# Mutating a minibinder against an Arabidopsis Gnk2-homologous domain

The starting design was an 83-residue helical minibinder set against the Gnk2-homologous domain of putative cysteine-rich repeat secretory protein 19 from Arabidopsis thaliana. All structures and binding effects here came from computation, not measurement.

Target: YLHHKCVVNQGKYKPGSKYEKSLDDIIQSFSNKDKDSYGFRTGYSMKAYGKEPDMVSITYQCRIDSRGPKCQSCVVTAGYELLRKRCPRYKEAIIWYDQCLVEFSSLDT

Starting design: MKSIAEIIQEIIERLESDDDDVEELLKELKKQIKDKDFFDSVKLIANQARKAKKKKDKKLFPKLIKLLKKAINLVEAGSALSQ

In silico complex, binder last:
């Protein structure tokens, strides 16, 4: 863990909302993926889900020397930390680890 | 052969023009992107941008374009990783 930022001006989501469930489902999906999935092998991906106004996007990037299983491990850990511990209920946030970064964004105006 | 970043940029240009038919570009993009989540996300964002344009939603459309530009930045950062 290096740093995180909870983006205040994008607002918060309600506990139990469809937005929270979508974020949680995407974060959990990272642990269920094959270690050799293309996003972890290339070292980046974007996963968008839902429709306006409930649309969420999650992006990750990994260091070149942390692709594959190391990327998955970092992204799973970082995503959980960001969602549950560092920036709970924030619609937009980012977290930096030495091996990766994870960011989630809202399309809410 | 066009790169992933170039194809997404062409999609953005089509969405910002009077001709917003991006289906052929999405078919080409599907051949290039092996990461299904990444492709499905770009397709979803592009289709939502077409809907926002038809509704003349001046707040949502620029945000969807910004997300497509973020996808380009991810691809370009990934291509530079061997430096």
């Amino acid at each position: 863990y290096l740093h995180h930022k909870c983006v205040v001006n994008q607002g918060k989501y309600k506990p139990g909302s469809k937005y929270e469930k979508s974020l949680d489902d995407i974060i959990q999906s990272f642990s269920n993926k094959d270690k050799d999935s293309y996003g972890f092998r290339t070292g980046y991906s974007m996963k968008a889900y839902g429709k306006e106004p409930d649309m969420v996007s999650i992006t990750y990037q990994c260091r070149i020397d942390s692709r594959g299983p190391k990327c998955q491990s970092c992204v799973v850990t970082a995503g959980y930390e960001l969602l549950r511990k560092r920036c709970p209920r924030y619609k937009e946030a980012i977290i930096w680890y030495d091996q990766c970064l994870v960011e989630f964004s809202s399309l809410d105006t | 052969m066009k790169s992933i970043a170039e194809i997404i940029q062409e999609i953005i240009e089509r969405l910002e023009s009077d001709d917003d038919d991006v289906e052929e570009l999405l078919k080409e993009l599907k051949k290039q992107i092996k990461d299904k989540d990444f492709f499905d996300s770009v397709k979803l964002i592009a289709n939502q941008a077409r809907k926002a344009k038809k509704k003349k939603d001046k707040k949502l459309f620029p945000k969807l374009i910004k997300l497509l530009k973020k996808a380009i930045n991810l691809v370009e950062a990934g291509s530079a990783l061997s430096q």

The binder's third and fourth helices lay across the target's strands. Helix 3 followed the target stretch from Y44 to A48, while helix 4 reached target T59, Q61, E103 and loop residue L107. The binder loop preceding helix 3 rested on target Y38.

Each mutant was built on and compared with the current lead, initially this design. Below, residues belong to the binder unless labelled as the target's.

## D35M/L44F

Loop residue D35 touched target Y38 and hydrogen-bonded to target S45; L44, in helix 3, met target A48, Y49 and M55. With D35M/L44F, predicted binding went down, and the pair was dropped. M35 spread over target Y38, G39, T42 and Y44 without the hydrogen bond, and F44 lost target Y49. Nonpolar contact may have been a poor substitute for aspartate.

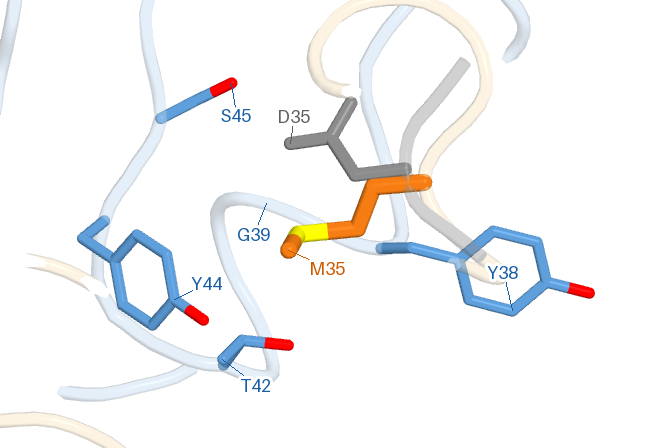
D35M is shown with the old side chain gray, the new one orange, and target residues including Y38 and S45 blue. In every panel, a dashed line is a polar contact in that particular model; the text counts only contacts that most of the models share.

## D37Q/Q48E

In helix 3, D37 formed a salt bridge with target K33 and touched target K47; Q48 grazed target K51, E52 and M55. The D37Q/Q48E complex was predicted to be about as tight as the current lead's, so neither mutation was kept. Q37 hydrogen-bonded to target S45 and E48 leaned on target M55, perhaps offsetting the lost bridge.

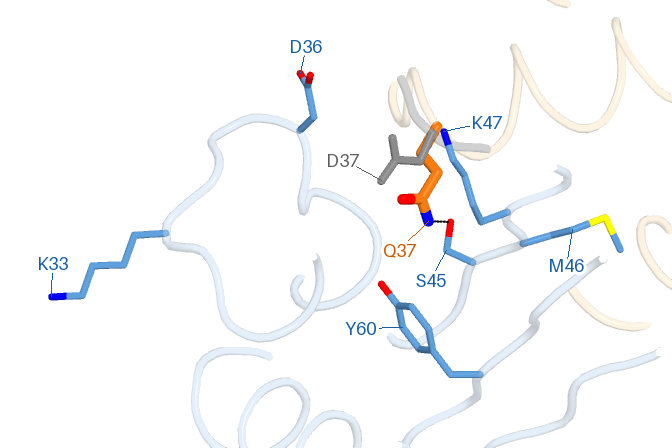
D37Q is shown with target K33, S45 and K47.

## S41W/K63F

S41, in helix 3, hydrogen-bonded to the backbone of target M46 and A48. K63, in helix 4, touched target L107 and bonded to the backbone of target D108. The mutant's computed affinity came out far behind, and it was discarded. It could not be placed reliably on the target. Tryptophan plausibly overfilled the serine's space, though K63F may have contributed.

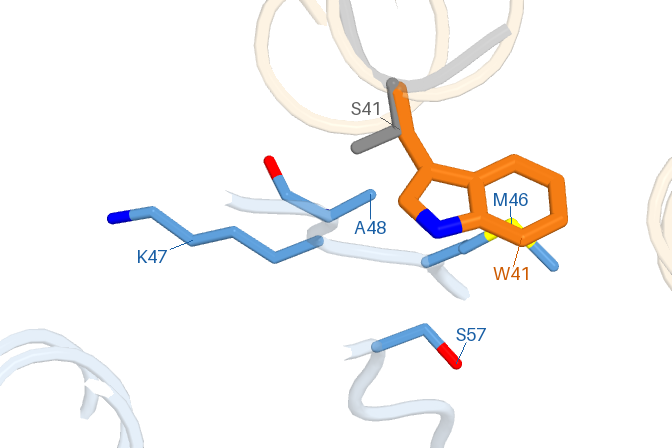
S41W is overlaid on the earlier pose beside target M46, K47 and A48.

## L44F/K59N

L44 lay against target A48, Y49 and M55, and K59, in helix 4, against target T109. The predicted verdict was no change, and the current lead stayed. F44 kept the same partners while N59 had no lasting contact, suggesting some latitude at both positions.

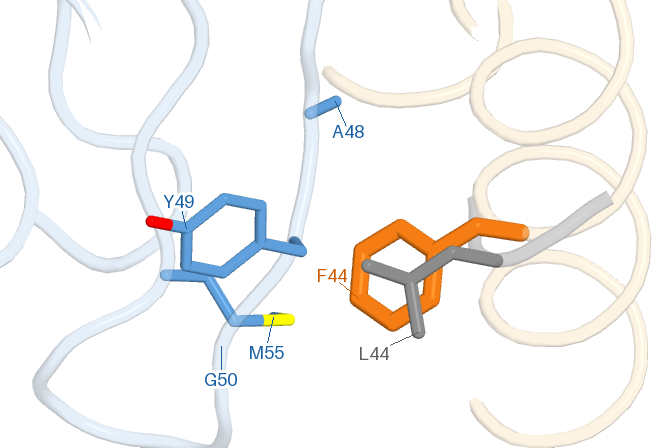
L44F is shown with target A48, Y49 and M55.

## F38D/Q48W

F38, in helix 3, sat on target Y44 and M46, while Q48 only brushed the target. In short, the prediction was far worse binding, and both mutations were dropped. D38 bonded to target S45 and K47, and W48 gained broad contact, but S41 lost its hold on target M46. Removing the aromatic packing or adding bulk may have unseated helix 3.

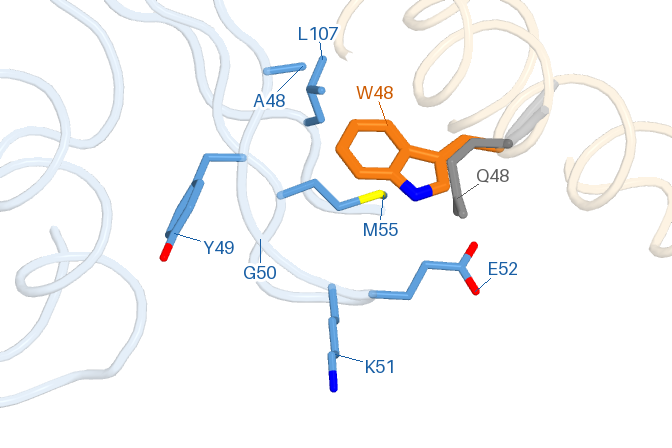
Q48W is shown with target A48, Y49, M55 and L107.

## D18G

D18 occupied a loop with no persistent target contact. D18G left predicted binding flat and was not kept. Glycine made no steady contact either, as expected away from the interface.

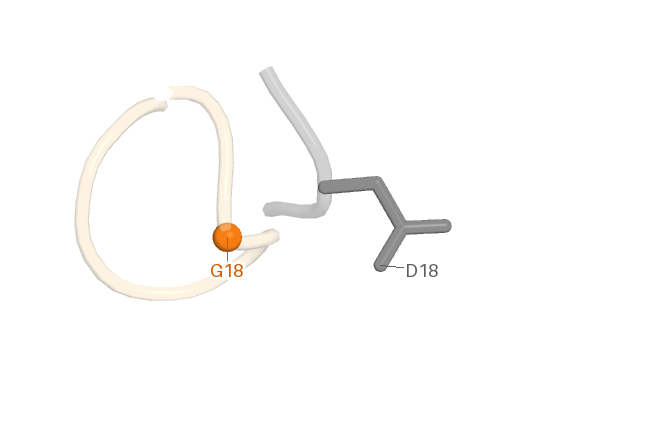
D18G is shown with the old binder overlaid on the new pose and no target residue close enough to draw.

## L67Y/K70A

In helix 4, L67 touched target L107, while K70 lay on target M46 and formed a salt bridge with target E103. The mutant complex was predicted to be looser and was set aside. The binder shifted, bringing Y67 to target T59 and A70 to target Y44. The missing charge pair or the bulkier tyrosine could have been responsible.

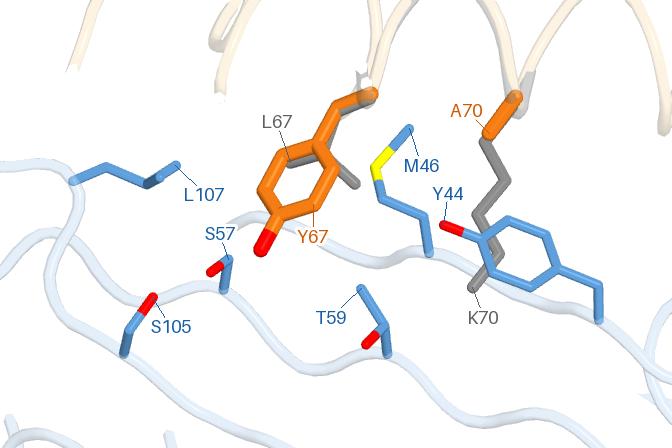
L67Y/K70A is shown near target Y44, M46, T59 and L107, with the old binder overlaid on the new pose.

## D35N/K63Y

D35 contacted target Y38 and S45, and K63 target L107 and D108. Modelled affinity fell far behind the current lead's, so the pair was rejected. N35 kept its partners and Y63 hydrogen-bonded to target Q10, S105 and S106, but D37, I45 and L60 lost contacts. These changes did not clearly explain so large a drop.

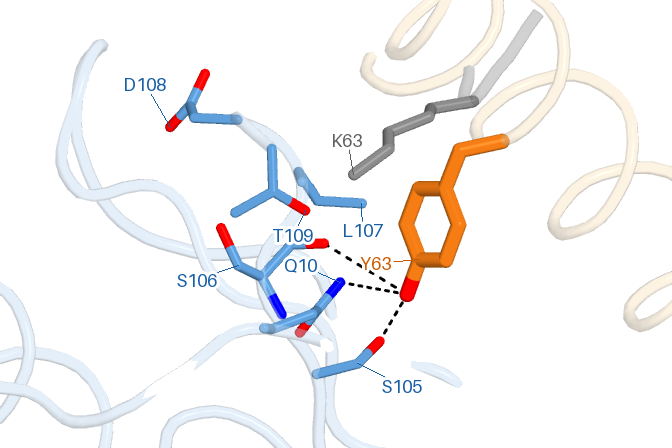
K63Y is shown with target Q10, S105 and S106.

## K63N/L81Q

K63 reached the backbone of target D108, and L81, late in helix 4, touched target I64. The computed verdict was improvement, making K63N/L81Q the current lead. N63 lay against target L107 and hydrogen-bonded to its backbone; Q81 stayed on target I64. A short amide may suit that loop backbone, but neither mutation was tested alone.

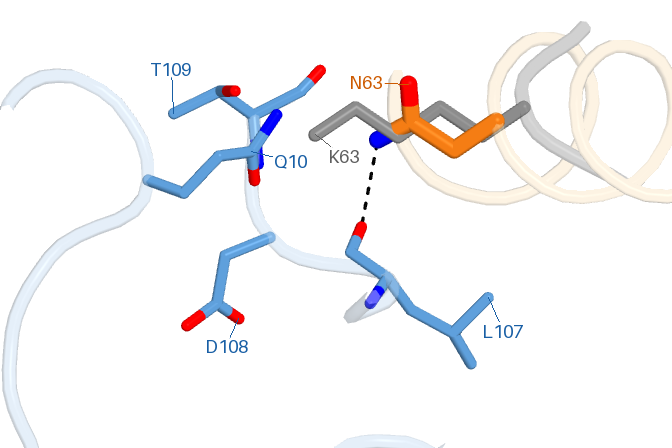
K63N is shown with target L107, D108 and T109.

## D35E/N63A

D35 bonded to target S45, and N63 to the backbone of target L107. Briefly, worse binding was predicted, and the current lead stood. E35 formed a salt bridge with target R41, A63 touched target T109, and F38 left target Y44. The longer acid may have displaced its neighbours, and alanine offered no side-chain hydrogen bond.

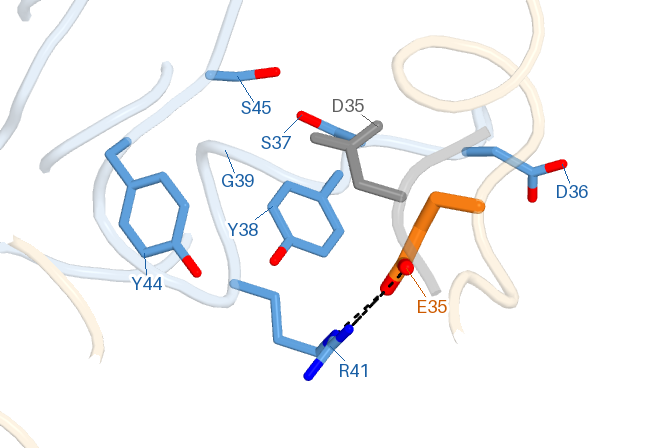
D35E is shown with target Y38, R41 and S45.

## Q48L/G78A

Q48 now rested on target M55, while G78, in helix 4, skimmed target Y44 and R67. Predicted binding went up, and both mutations joined the current lead. A78 settled against target Y44, whereas L48 only grazed target E52 and M55. Alanine's methyl group and helix preference offered a plausible explanation, though leucine may have helped too.

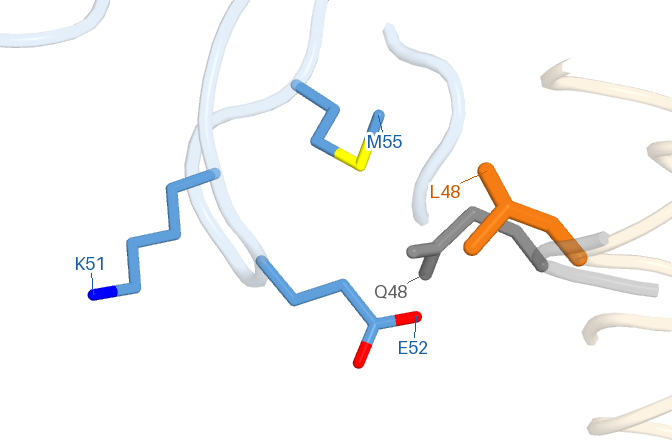
Q48L is shown with target K51, E52 and M55.

## L74T

L74, in helix 4, covered target Y44, T59 and Q61. The L74T complex was modelled as looser, so leucine stayed. T74 no longer reached target T59, suggesting that this patch needed a longer nonpolar side chain.

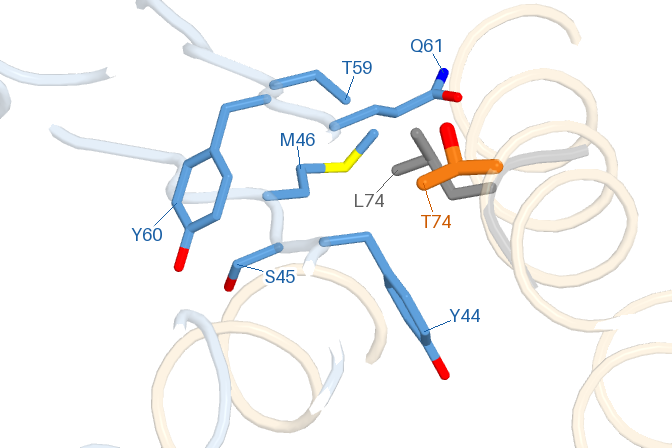
L74T is shown with target Y44, T59 and Q61.

## S41D

S41 still bonded to the backbone of target M46 and A48. The predicted affinity of S41D came out behind, and serine was retained. D41 instead hydrogen-bonded to target Y38 and paired with target K47. Aspartate lacks serine's hydroxyl donor and is costly to bury, which probably kept it off the strand backbone.

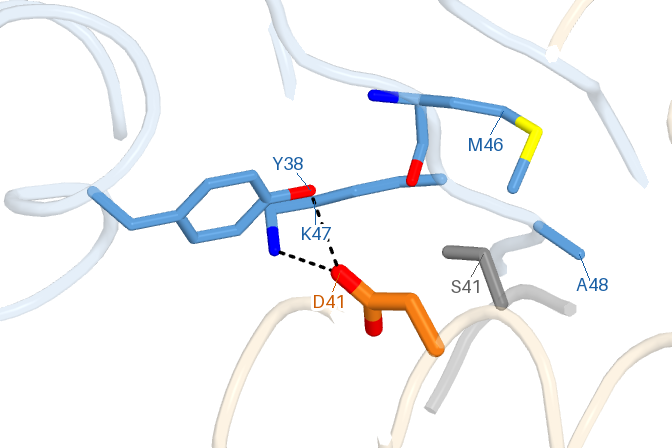
S41D is shown with target Y38, M46, K47 and A48.

## I4F/L44S

I4, in helix 1, had no stable target contact, and L44 touched target M55. The modelled verdict was no change, and neither mutation was adopted. Neither new residue engaged the target steadily. A new salt bridge from K55 to target E52 may have balanced contacts lost at D35 and D37.

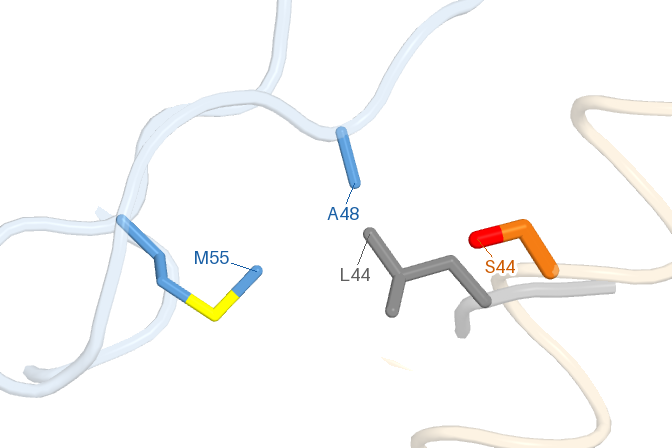
L44S is shown with target A48 and M55.

## K70I

K70 stretched over target M46 and T59 to pair with target E103. K70I sent predicted binding sharply down and was discarded. No trustworthy pose emerged, so new contacts could not be read. Lysine probably served twice, packing with its carbon chain and pairing with its charged tip.

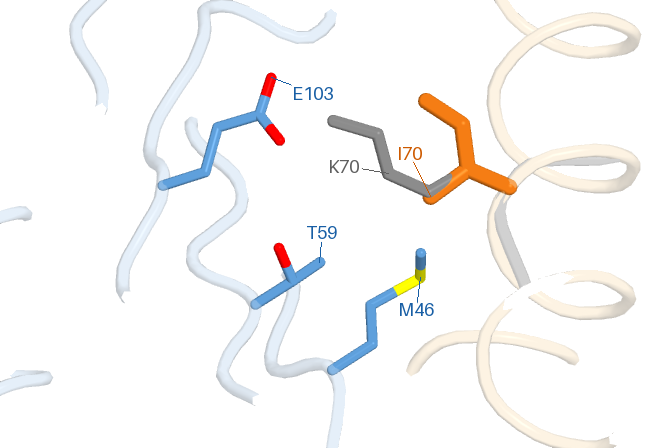
K70I is overlaid on the earlier pose beside target M46, T59 and E103.

## L60K

L60, in helix 4, lay against target D108. The L60K complex was predicted to be tighter, and this mutant became the current lead. K60 formed salt bridges with target E52 and D108, while N63 bonded to the backbone of target S106 and L64 regained target L107. A positive charge likely suited the acidic surroundings better than leucine.

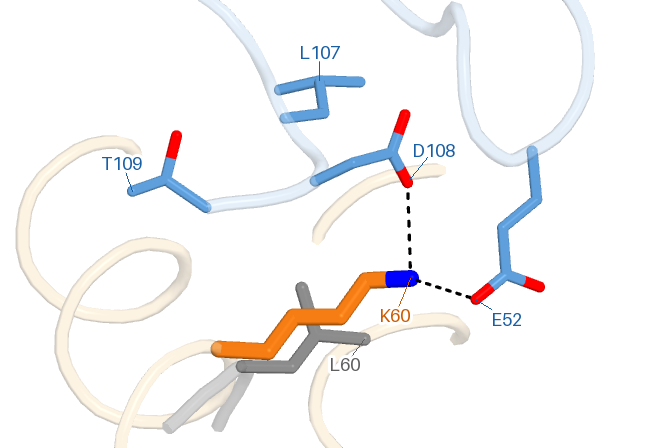
L60K is shown with target E52, L107 and D108.

## D35V/L48Q

D35 contacted target Y38 and S45, and L48 touched target M55. In short, much worse binding was expected, and the pair was dropped. Q48 kept target M55, but V35 met target Y38 and G39 without the hydrogen bond, and N63 lost its bond to target S106. Valine seemed the likelier cause, although reversing Q48L may also have mattered.

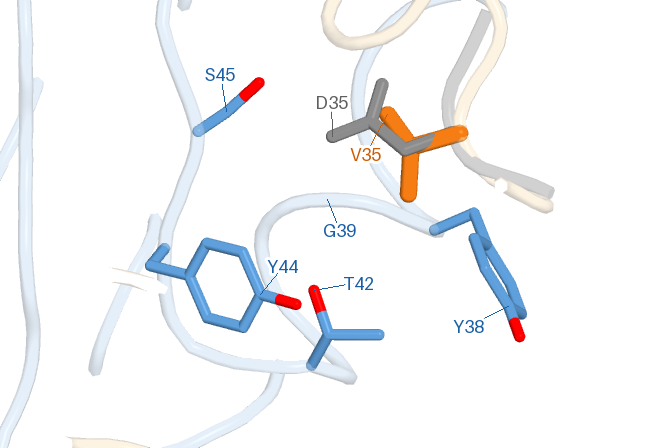
D35V is shown with target Y38, G39 and S45.

## The final design

The best design carried Q48L/L60K/K63N/G78A/L81Q. It was predicted to bind far better than the start, with a confidently modelled interface.

Final design: MKSIAEIIQEIIERLESDDDDVEELLKELKKQIKDKDFFDSVKLIANLARKAKKKKDKKKFPNLIKLLKKAINLVEAASAQSQ

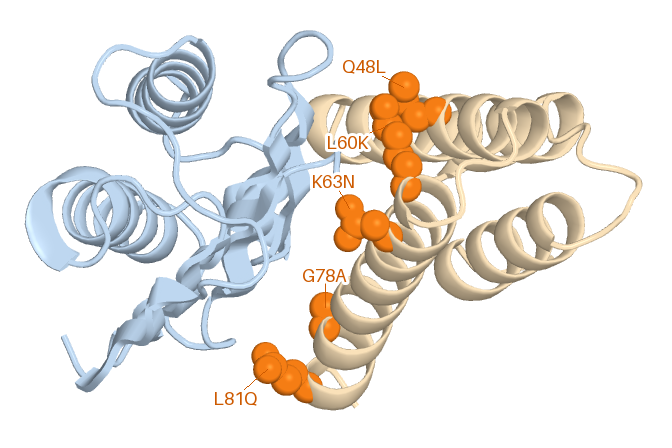
The final complex is shown with the target pale blue, the binder pale orange, and side chains differing from the start as orange spheres.

## What this target wants from a binder

Along the target's strands, the predictions favored a small hydroxyl at binder position 41 for backbone hydrogen bonds, lysine at 70 for target E103, and leucine at 74 for the patch around target T59. Between target E52 and D108, they favored lysine at 60. Single mutations supported each preference.

Paired mutations pointed less firmly to aspartate at 35, an aromatic ring at 38, asparagine at 63 with glutamine at 81, and leucine at 48 with alanine at 78. Positions 4, 18, 37, 44 and 59 appeared tolerant.

The predictions argued against bulk or negative charge at 41, removing the charge at 70, and shortening 74. Every mutant that replaced D35 or put an aromatic ring at 63 also fared worse, though always alongside another mutation. New contacts often failed to repay the loss of existing ones.